# Substitutions in a minibinder against a DUF2312 protein

The target was a DUF2312 domain-containing protein from Methylocystaceae.

Target sequence: MGPDDRSFLEQMATTLDASIRELESDAEHLSADIGEERVAELRAFFRRELEPIDLEEIRGTLDFDDRRLLSLWVRLERNRARRVAAGRKTMALDAGREDIDVSAYDKSKKT

Starting minibinder sequence: SRRELRKALRPKFRRLKREHDAVDAVKRALVAAGDPRDRREIARLAGELYVLNLAIEDTADQYYAALD

Predicted complex (target, then binder):
């Protein structure tokens, strides 16, 4: 692993953090426009926490704003997963470097 | 090779991010100006940002897949 990979992973993480904040703000503003009662229905729909007949009824009544909010929630979920994956990759790379550095300082291997 | 793929993906990601930030800056300036004649252009720029964001996300996914 080279310093280009580590530096780039940090750039990606910063970009993902900004995207997550933007998506959270957009979802909050759109939720306020839709209203708490409908947002609760959409949340239950998104999480599949309803009987199949109720899911189908909500699906049949989705308007443009409802579909936009669901889309924002999908993107938010995906970007949060991407952000976690970036952190795990960075930790794995650092652990590999750290093991090499510790090995290099082991005086028991010197003549 | 995955190393060659990562080497190509880094400048691609940076180029997409620069383009995204440039489009976003234009959109923000138009929003701040508050001219109702700009509403259609603001919507067009928002659509461009959506497409650029998807490309950035896809490029990130490809980079993760190219790491072991």
């Amino acid at each position: 692993m080279g310093p280009d990979d580590r530096s780039f992973l940090e750039q990606m993480a910063t970009t993902l953090d900004a995207s997550i904040r933007e998506l959270e703000s957009d979802a909050e503003h759109l939720s306020a426009d839709i209203g708490e009662e409908r947002v609760a229905e959409l949340r239950a729909f998104f999480r599949r926490e309803l009987e199949p007949i109720d899911l189908e009824e909500i699906r049949g009544t989705l308007d443009f704003d409802d579909r936009r909010l669901l889309s924002l929630w999908v993107r938010l979920e995906r970007n949060r997963a991407r952000r976690v994956a970036a952190g795990r990759k960075t930790m794995a790379l650092d652990a590999g470097r750290e093991d090499i550095d510790v090995s290099a300082y082991d005086k028991s291997k010197k003549t | 090779s995955r190393r060659e793929l990562r080497k190509a993906l880094r400048p691609k990601f940076r180029r997409l991010k620069r383009e995204h930030d440039a489009v976003d800056a234009v959109k923000r300036a138009l929003v701040a100006a508050g001219d109702p004649r700009d509403r259609r252009e603001i919507a067009r720029l928002a659509g461009e940002l959506y497409v650029l964001n998807l490309a950035i996300e896809d490029t990130a996914d490809q980079y993760y897949a190219a790491l072991d």

All structures were computed models, and all binding outcomes were predictions drawn from them rather than measurements.

## 1. R14L and E57W

Binder Arg14, in helix 1, lay against target Phe8 and hydrogen-bonded to Gln11. Binder Glu57, in helix 2, formed salt bridges with target Arg75 and Arg82 and a hydrogen bond with Asn79. With R14L and E57W, predicted affinity improved, and this mutant became the working design. Leu14 kept only the Phe8 contact, while Trp57 rested on target Thr15, Leu16 and Arg82. Nonpolar packing may have offset the lost polar bonds, although neither substitution was tested alone.

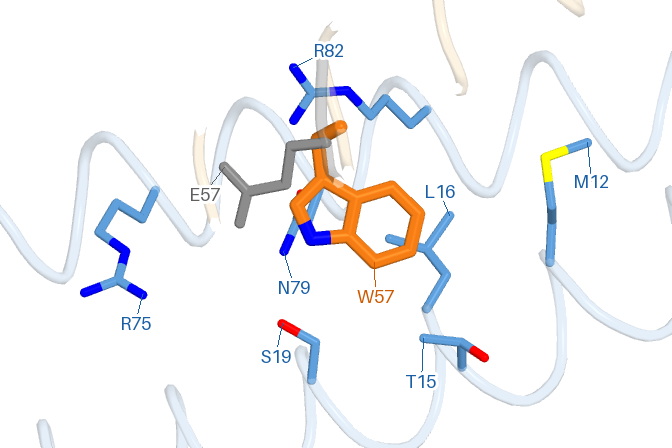
E57W near target Thr15, Leu16 and Arg82, with the old side chain gray, the new one orange and target residues blue. Only one of the repeated predictions is pictured each time, with dashes for its possible hydrogen bonds; the text goes by what most predictions agree on, which may be fewer bonds.

## 2. W57L and Y63Q

W57L shortened the tryptophan on target Thr15, Leu16 and Arg82. Y63Q replaced a helix 2 tyrosine that hydrogen-bonded to target Asp5 and touched Phe8 and Met12. Modelled binding was far worse than that of the working design. The mutant could not be placed reliably, so the loss of aromatic packing was only a possible explanation.

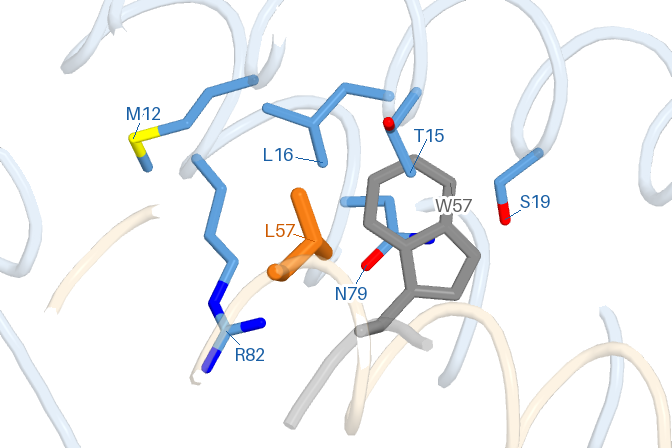
W57L with target Thr15, Leu16 and Arg82.

## 3. L67A and D68A

At the binder's C-terminus, Leu67 contacted target Met1, Asp5, Leu9 and Lys89, and Asp68 formed a salt bridge with Lys89. The L67A/D68A mutant's affinity was predicted to sink far below the working design's. The alanines only grazed the target, suggesting that the leucine's bulk, the aspartate's charge or both had secured this end.

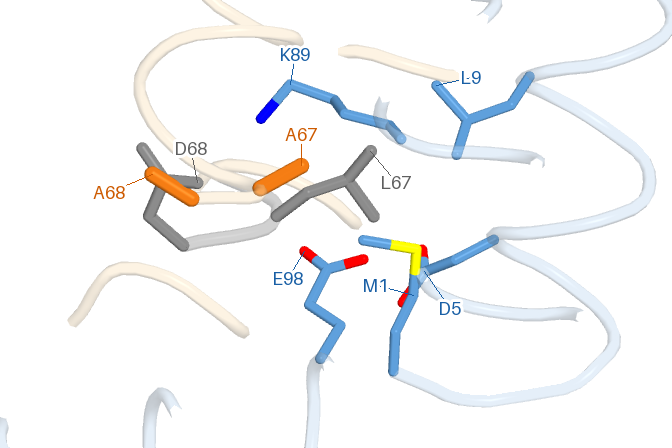
L67A and D68A with target Met1, Leu9 and Lys89.

## 4. R10L and Y64W

Binder Arg10, in helix 1, paired with target Asp5 and touched Phe8, while binder Tyr64, in helix 2, lay against target Leu9, Met12 and Ala86. After R10L and Y64W, computed affinity worsened. Leu10 touched target Asp4 and Phe8 without a salt bridge, and Trp64 additionally reached Ala85 and Lys89. Binder Phe13 lost target Met12 and Thr15. The missing charge pair or the rearranged packing may have outweighed the larger ring's reach.

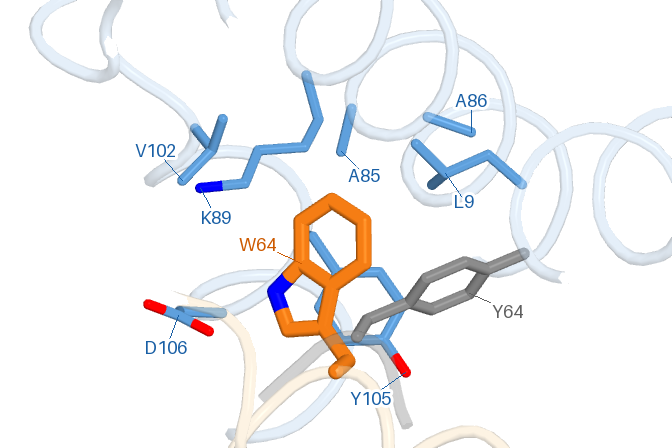
Y64W with target Leu9, Ala85, Ala86 and Lys89.

## 5. W57D and Y64G

W57D removed the ring on target Thr15, Leu16 and Arg82, and Y64G the ring on Leu9, Met12 and Ala86. Predicted binding was much poorer than that of the working design. Asp57 formed a salt bridge with target Arg82, and the Gly64 backbone hydrogen-bonded to target Lys89. These bonds apparently could not replace the buried surface, and glycine may also have destabilized helix 2.

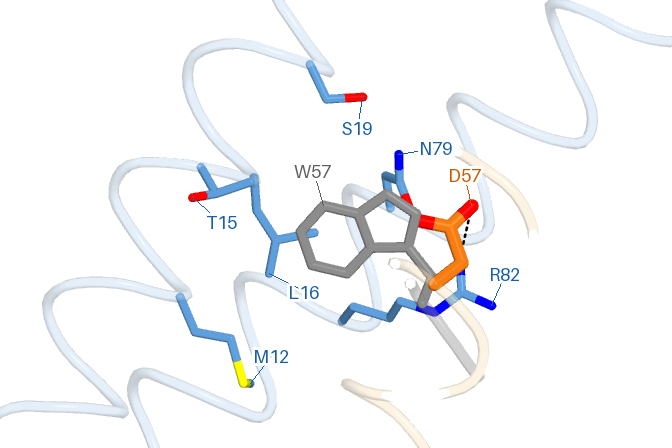
W57D with target Thr15, Leu16 and Arg82.

## 6. Y64F

Y64F removed only the hydroxyl from binder Tyr64, which contacted target Leu9, Met12 and Ala86. The mutant's expected affinity rose above the working design's, and the substitution was carried forward. Phe64 settled against target Met12, Arg82, Ala85 and Ala86. This largely nonpolar patch probably suited a ring with no hydroxyl to strip of water.

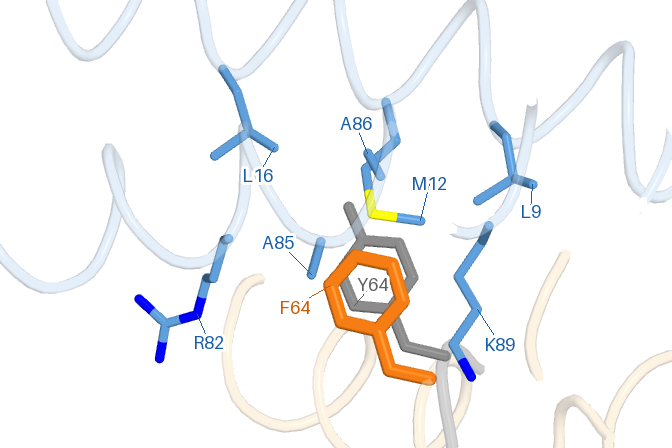
Y64F with target Met12, Arg82, Ala85 and Ala86.

## 7. W57D and F64L

Binder Trp57 covered target Thr15, Leu16 and Arg82, and binder Phe64 covered Met12, Arg82, Ala85 and Ala86. With W57D and F64L, predicted affinity declined. Asp57 again paired with Arg82, and Leu64 retained Met12 and both alanines. The setback was milder than in mutant 5, which differed only in having Gly64, supporting the value of a hydrophobic side chain there.

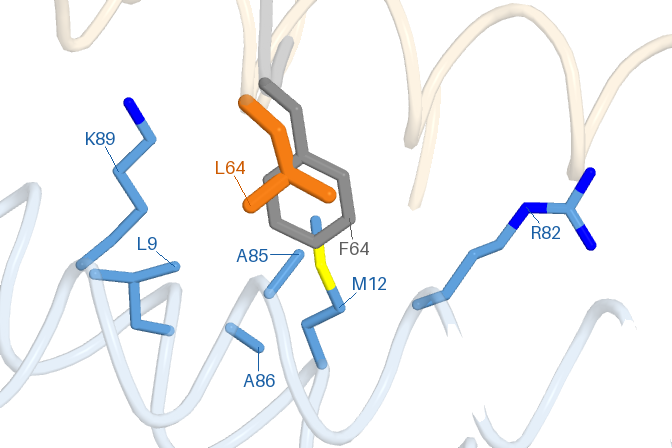
F64L with target Met12, Arg82, Ala85 and Ala86.

## 8. L67Y

Binder Leu67, at the end of helix 2, touched target Met1, Leu9 and Lys89. Modelled binding after L67Y was worse than that of the working design. Tyr67 kept Lys89 but exchanged Met1 and Leu9 for target Asp5 and Leu93. The rigid ring may have fitted beside Leu9 less well than an aliphatic chain.

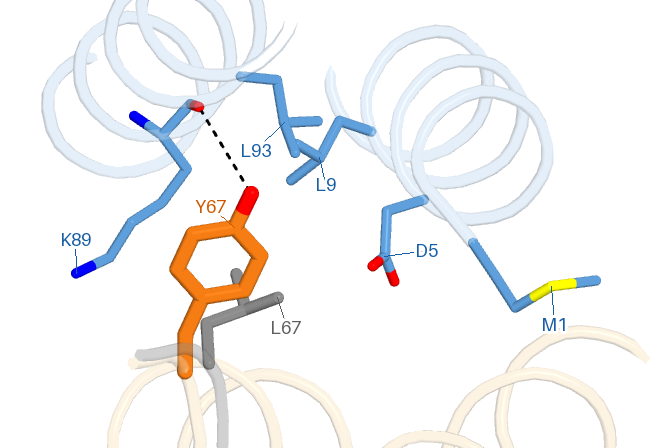
L67Y with target Asp5, Leu9, Lys89 and Leu93.

## 9. R10K and D61T

Binder Arg10 paired with target Asp5 and lay on Asp4 and Phe8, while binder Asp61, in helix 2, paired with target Arg82. The R10K/D61T mutant's computed affinity fell far below the working design's. Lys10 preserved the Asp5 salt bridge, but Thr61 made no lasting contact, and the binder shifted, drawing its Phe64 away from target Arg82 and Ala85. Losing the Asp61 charge was a plausible cause, though the lysine could also have contributed.

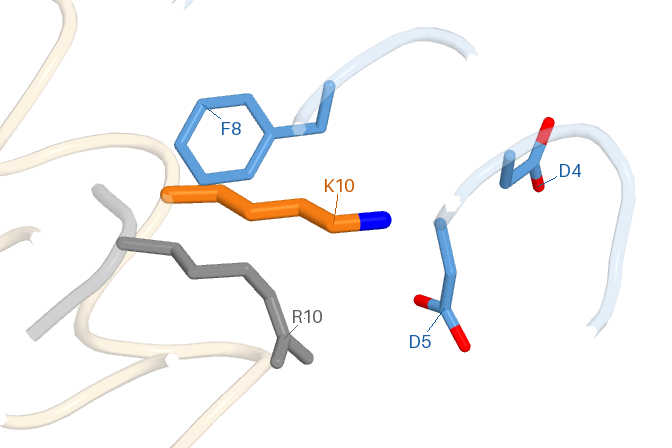
R10K with target Asp4, Asp5 and Phe8.

## 10. R10M and D61V

R10M and D61V placed nonpolar side chains at the binder positions that paired with target Asp5 and Arg82. Predicted affinity worsened sharply. The binder adopted a different pose, with Met10 on target Leu55 and Val61 on target Leu70, Ser71 and Val74. The salt bridges had probably helped to specify the original site.

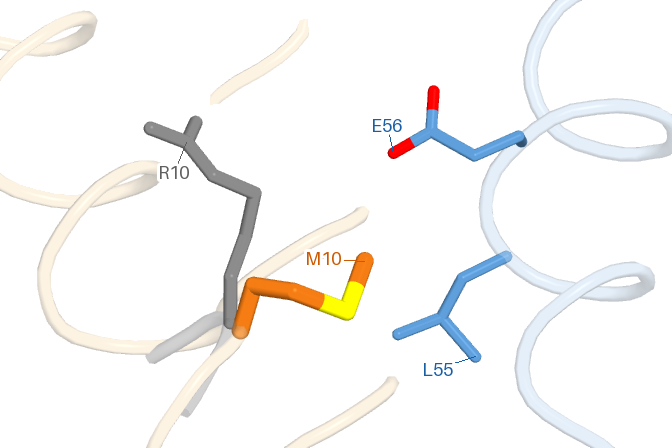
R10M with target Leu55 and Glu56, the old binder superimposed on the new pose.

## 11. L14Y

Binder Leu14 rested on target Phe8. After L14Y, binding was predicted to be far weaker than that of the working design. Tyr14 only brushed target Gln11. Binder Arg10 lost target Asp4 and Asp5, and binder Lys17 lost target Thr15, while binder Arg2 took up Asp5. The larger ring appeared to disturb contacts along helix 1.

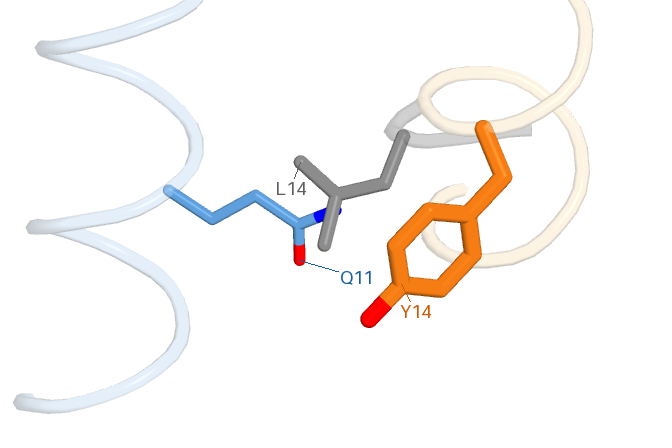
L14Y with target Gln11, the old binder superimposed on the new pose.

## 12. F13W and D68S

Binder Phe13, in helix 1, sat against target Phe8 and Met12, whereas the terminal Asp68 by now scarcely reached target Lys89. The F13W/D68S mutant's modelled affinity dropped far below the working design's. No dependable complex emerged to show why. Because Asp68 made so little contact, crowding by Trp13 was a reasonable but untested explanation.

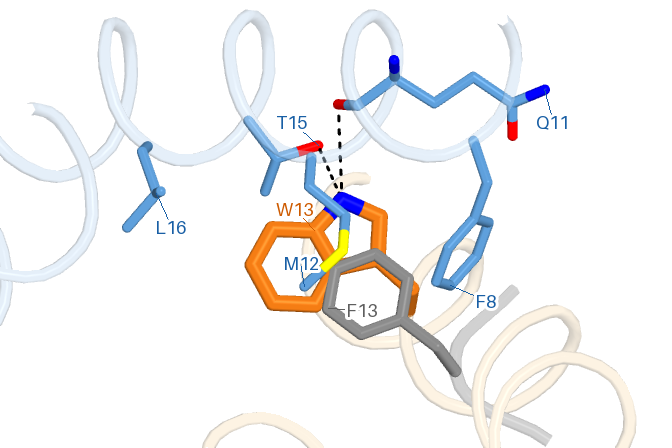
F13W with target Phe8, Met12 and Thr15.

## 13. A60L and L67V

In binder helix 2, Ala60 touched target Met12, and Leu67 touched target Met1, Leu9 and Lys89. With A60L and L67V, expected affinity deteriorated greatly. Leu60 added target Leu16, but Val67 kept only Lys89, and binder Leu14 lost target Phe8. Valine may have been too short, or the extra bulk at position 60 may have wedged the surfaces apart.

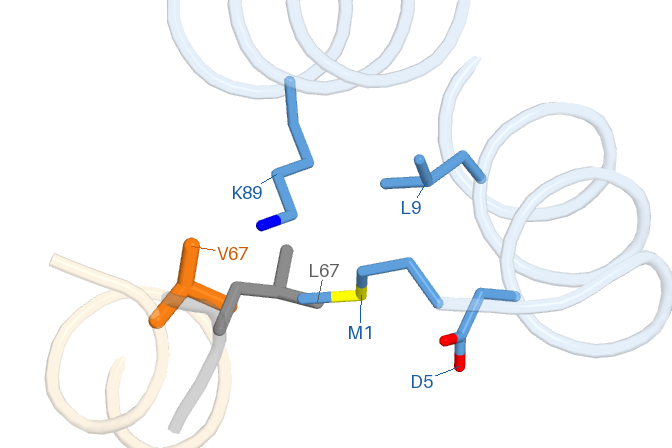
L67V with target Met1, Leu9 and Lys89.

## 14. R10Q and Y63R

Binder Arg10 and Tyr63 both touched target Phe8 and engaged Asp5, through a salt bridge and a hydrogen bond respectively. Computed binding after R10Q and Y63R was far worse than that of the working design. Both new residues touched Phe8, and Arg63 took over the salt bridge, but the binder shifted and its Phe64 lost target Arg82 and Ala86. The placement of the positive charge seemed to matter, as perhaps did the tyrosine ring.

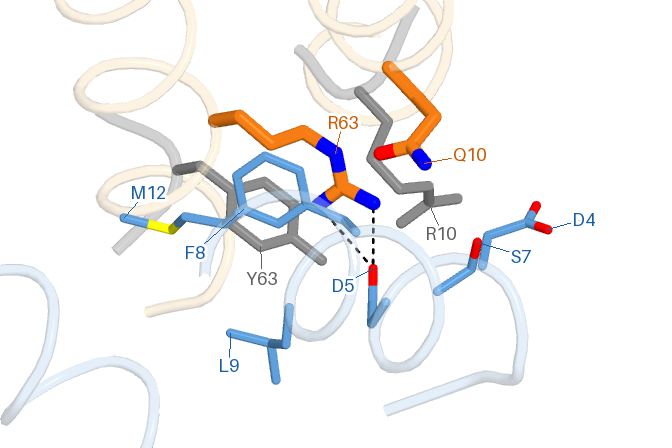
R10Q and Y63R with target Asp4, Asp5 and Phe8.

## 15. W57E and L67M

W57E restored the original glutamate in place of the tryptophan on target Thr15, Leu16 and Arg82. L67M replaced the leucine on target Met1, Leu9 and Lys89. The mutant's predicted affinity rose above the working design's, and both substitutions were kept. Glu57 regained its bonds to target Arg75, Asn79 and Arg82, Met67 lay against Leu9 and Lys89, and binder Tyr50 reached Arg75. Charge complementarity, methionine's flexibility or both could have produced the gain.

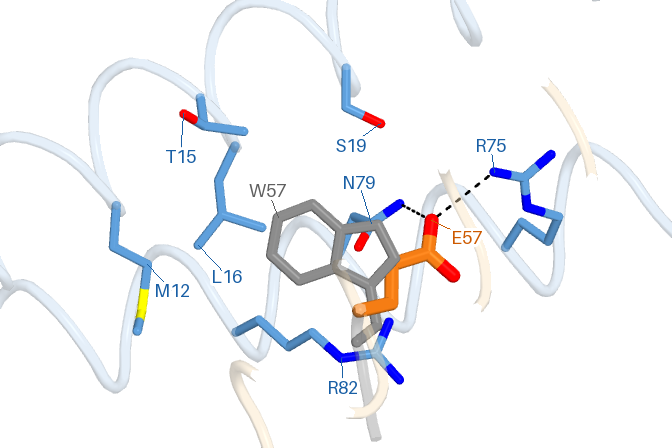
W57E with target Arg75, Asn79 and Arg82.

## 16. N53K and M67L

In binder helix 2, Asn53 lightly touched target Arg75, and Met67 contacted target Leu9 and Lys89. With N53K and M67L, modelled affinity worsened greatly. Lys53 formed a salt bridge with target Glu22, binder Asp24 no longer lay near that like charge, and Leu67 kept the methionine's partners. These contacts did not explain the loss, although a lysine near target Arg75 may have been unfavorable.

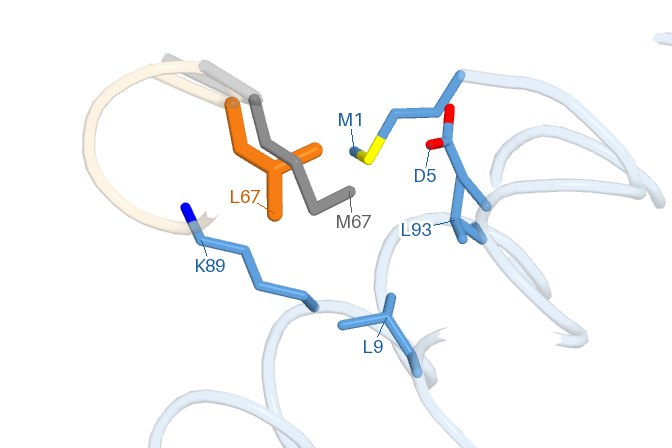
M67L with target Leu9 and Lys89.

## Final design

Mutant 15 was the best overall. It carried R14L, Y64F and L67M and was predicted to bind far better than the starting design, with a confidently modelled interface.

Final sequence: SRRELRKALRPKFLRLKREHDAVDAVKRALVAAGDPRDRREIARLAGELYVLNLAIEDTADQYFAAMD

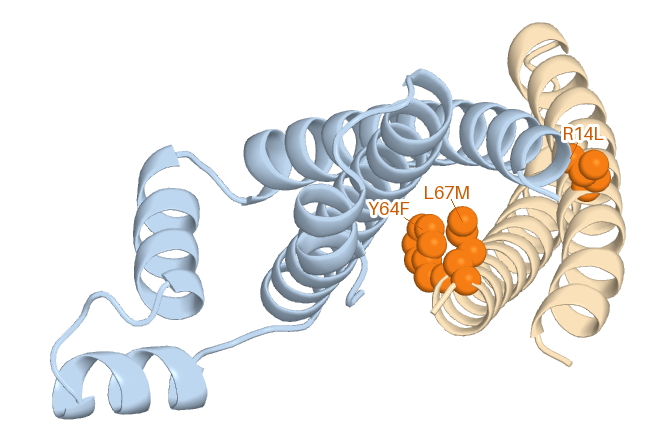
The final complex, with the target pale blue, the binder pale orange and side chains differing from the start as orange spheres.

The predictions favored a hydrophobic core flanked by complementary charges. On the binder, the core comprised aromatic Phe13 and Tyr63 against target Phe8 and Met12, aliphatic Leu14 on Phe8, and small Ala60 on Met12. Binder Phe64, the only improvement isolated by a single substitution, covered target Met12, Ala85 and Ala86, while a long, flexible residue at binder position 67 reached target Leu9 and Lys89. The preferred charges were binder Arg10 opposite target Asp5, and binder Glu57 and Asp61 at the patch formed by target Arg75 and Arg82, although position 57 also accepted tryptophan.

The predictions disfavored tyrosine at binder positions 14 and 67. On the less direct evidence of paired substitutions, they also argued against replacing binder Arg10, Asp61 or Tyr63, enlarging Phe13 or Ala60, truncating positions 64 or 67, and placing lysine at position 53.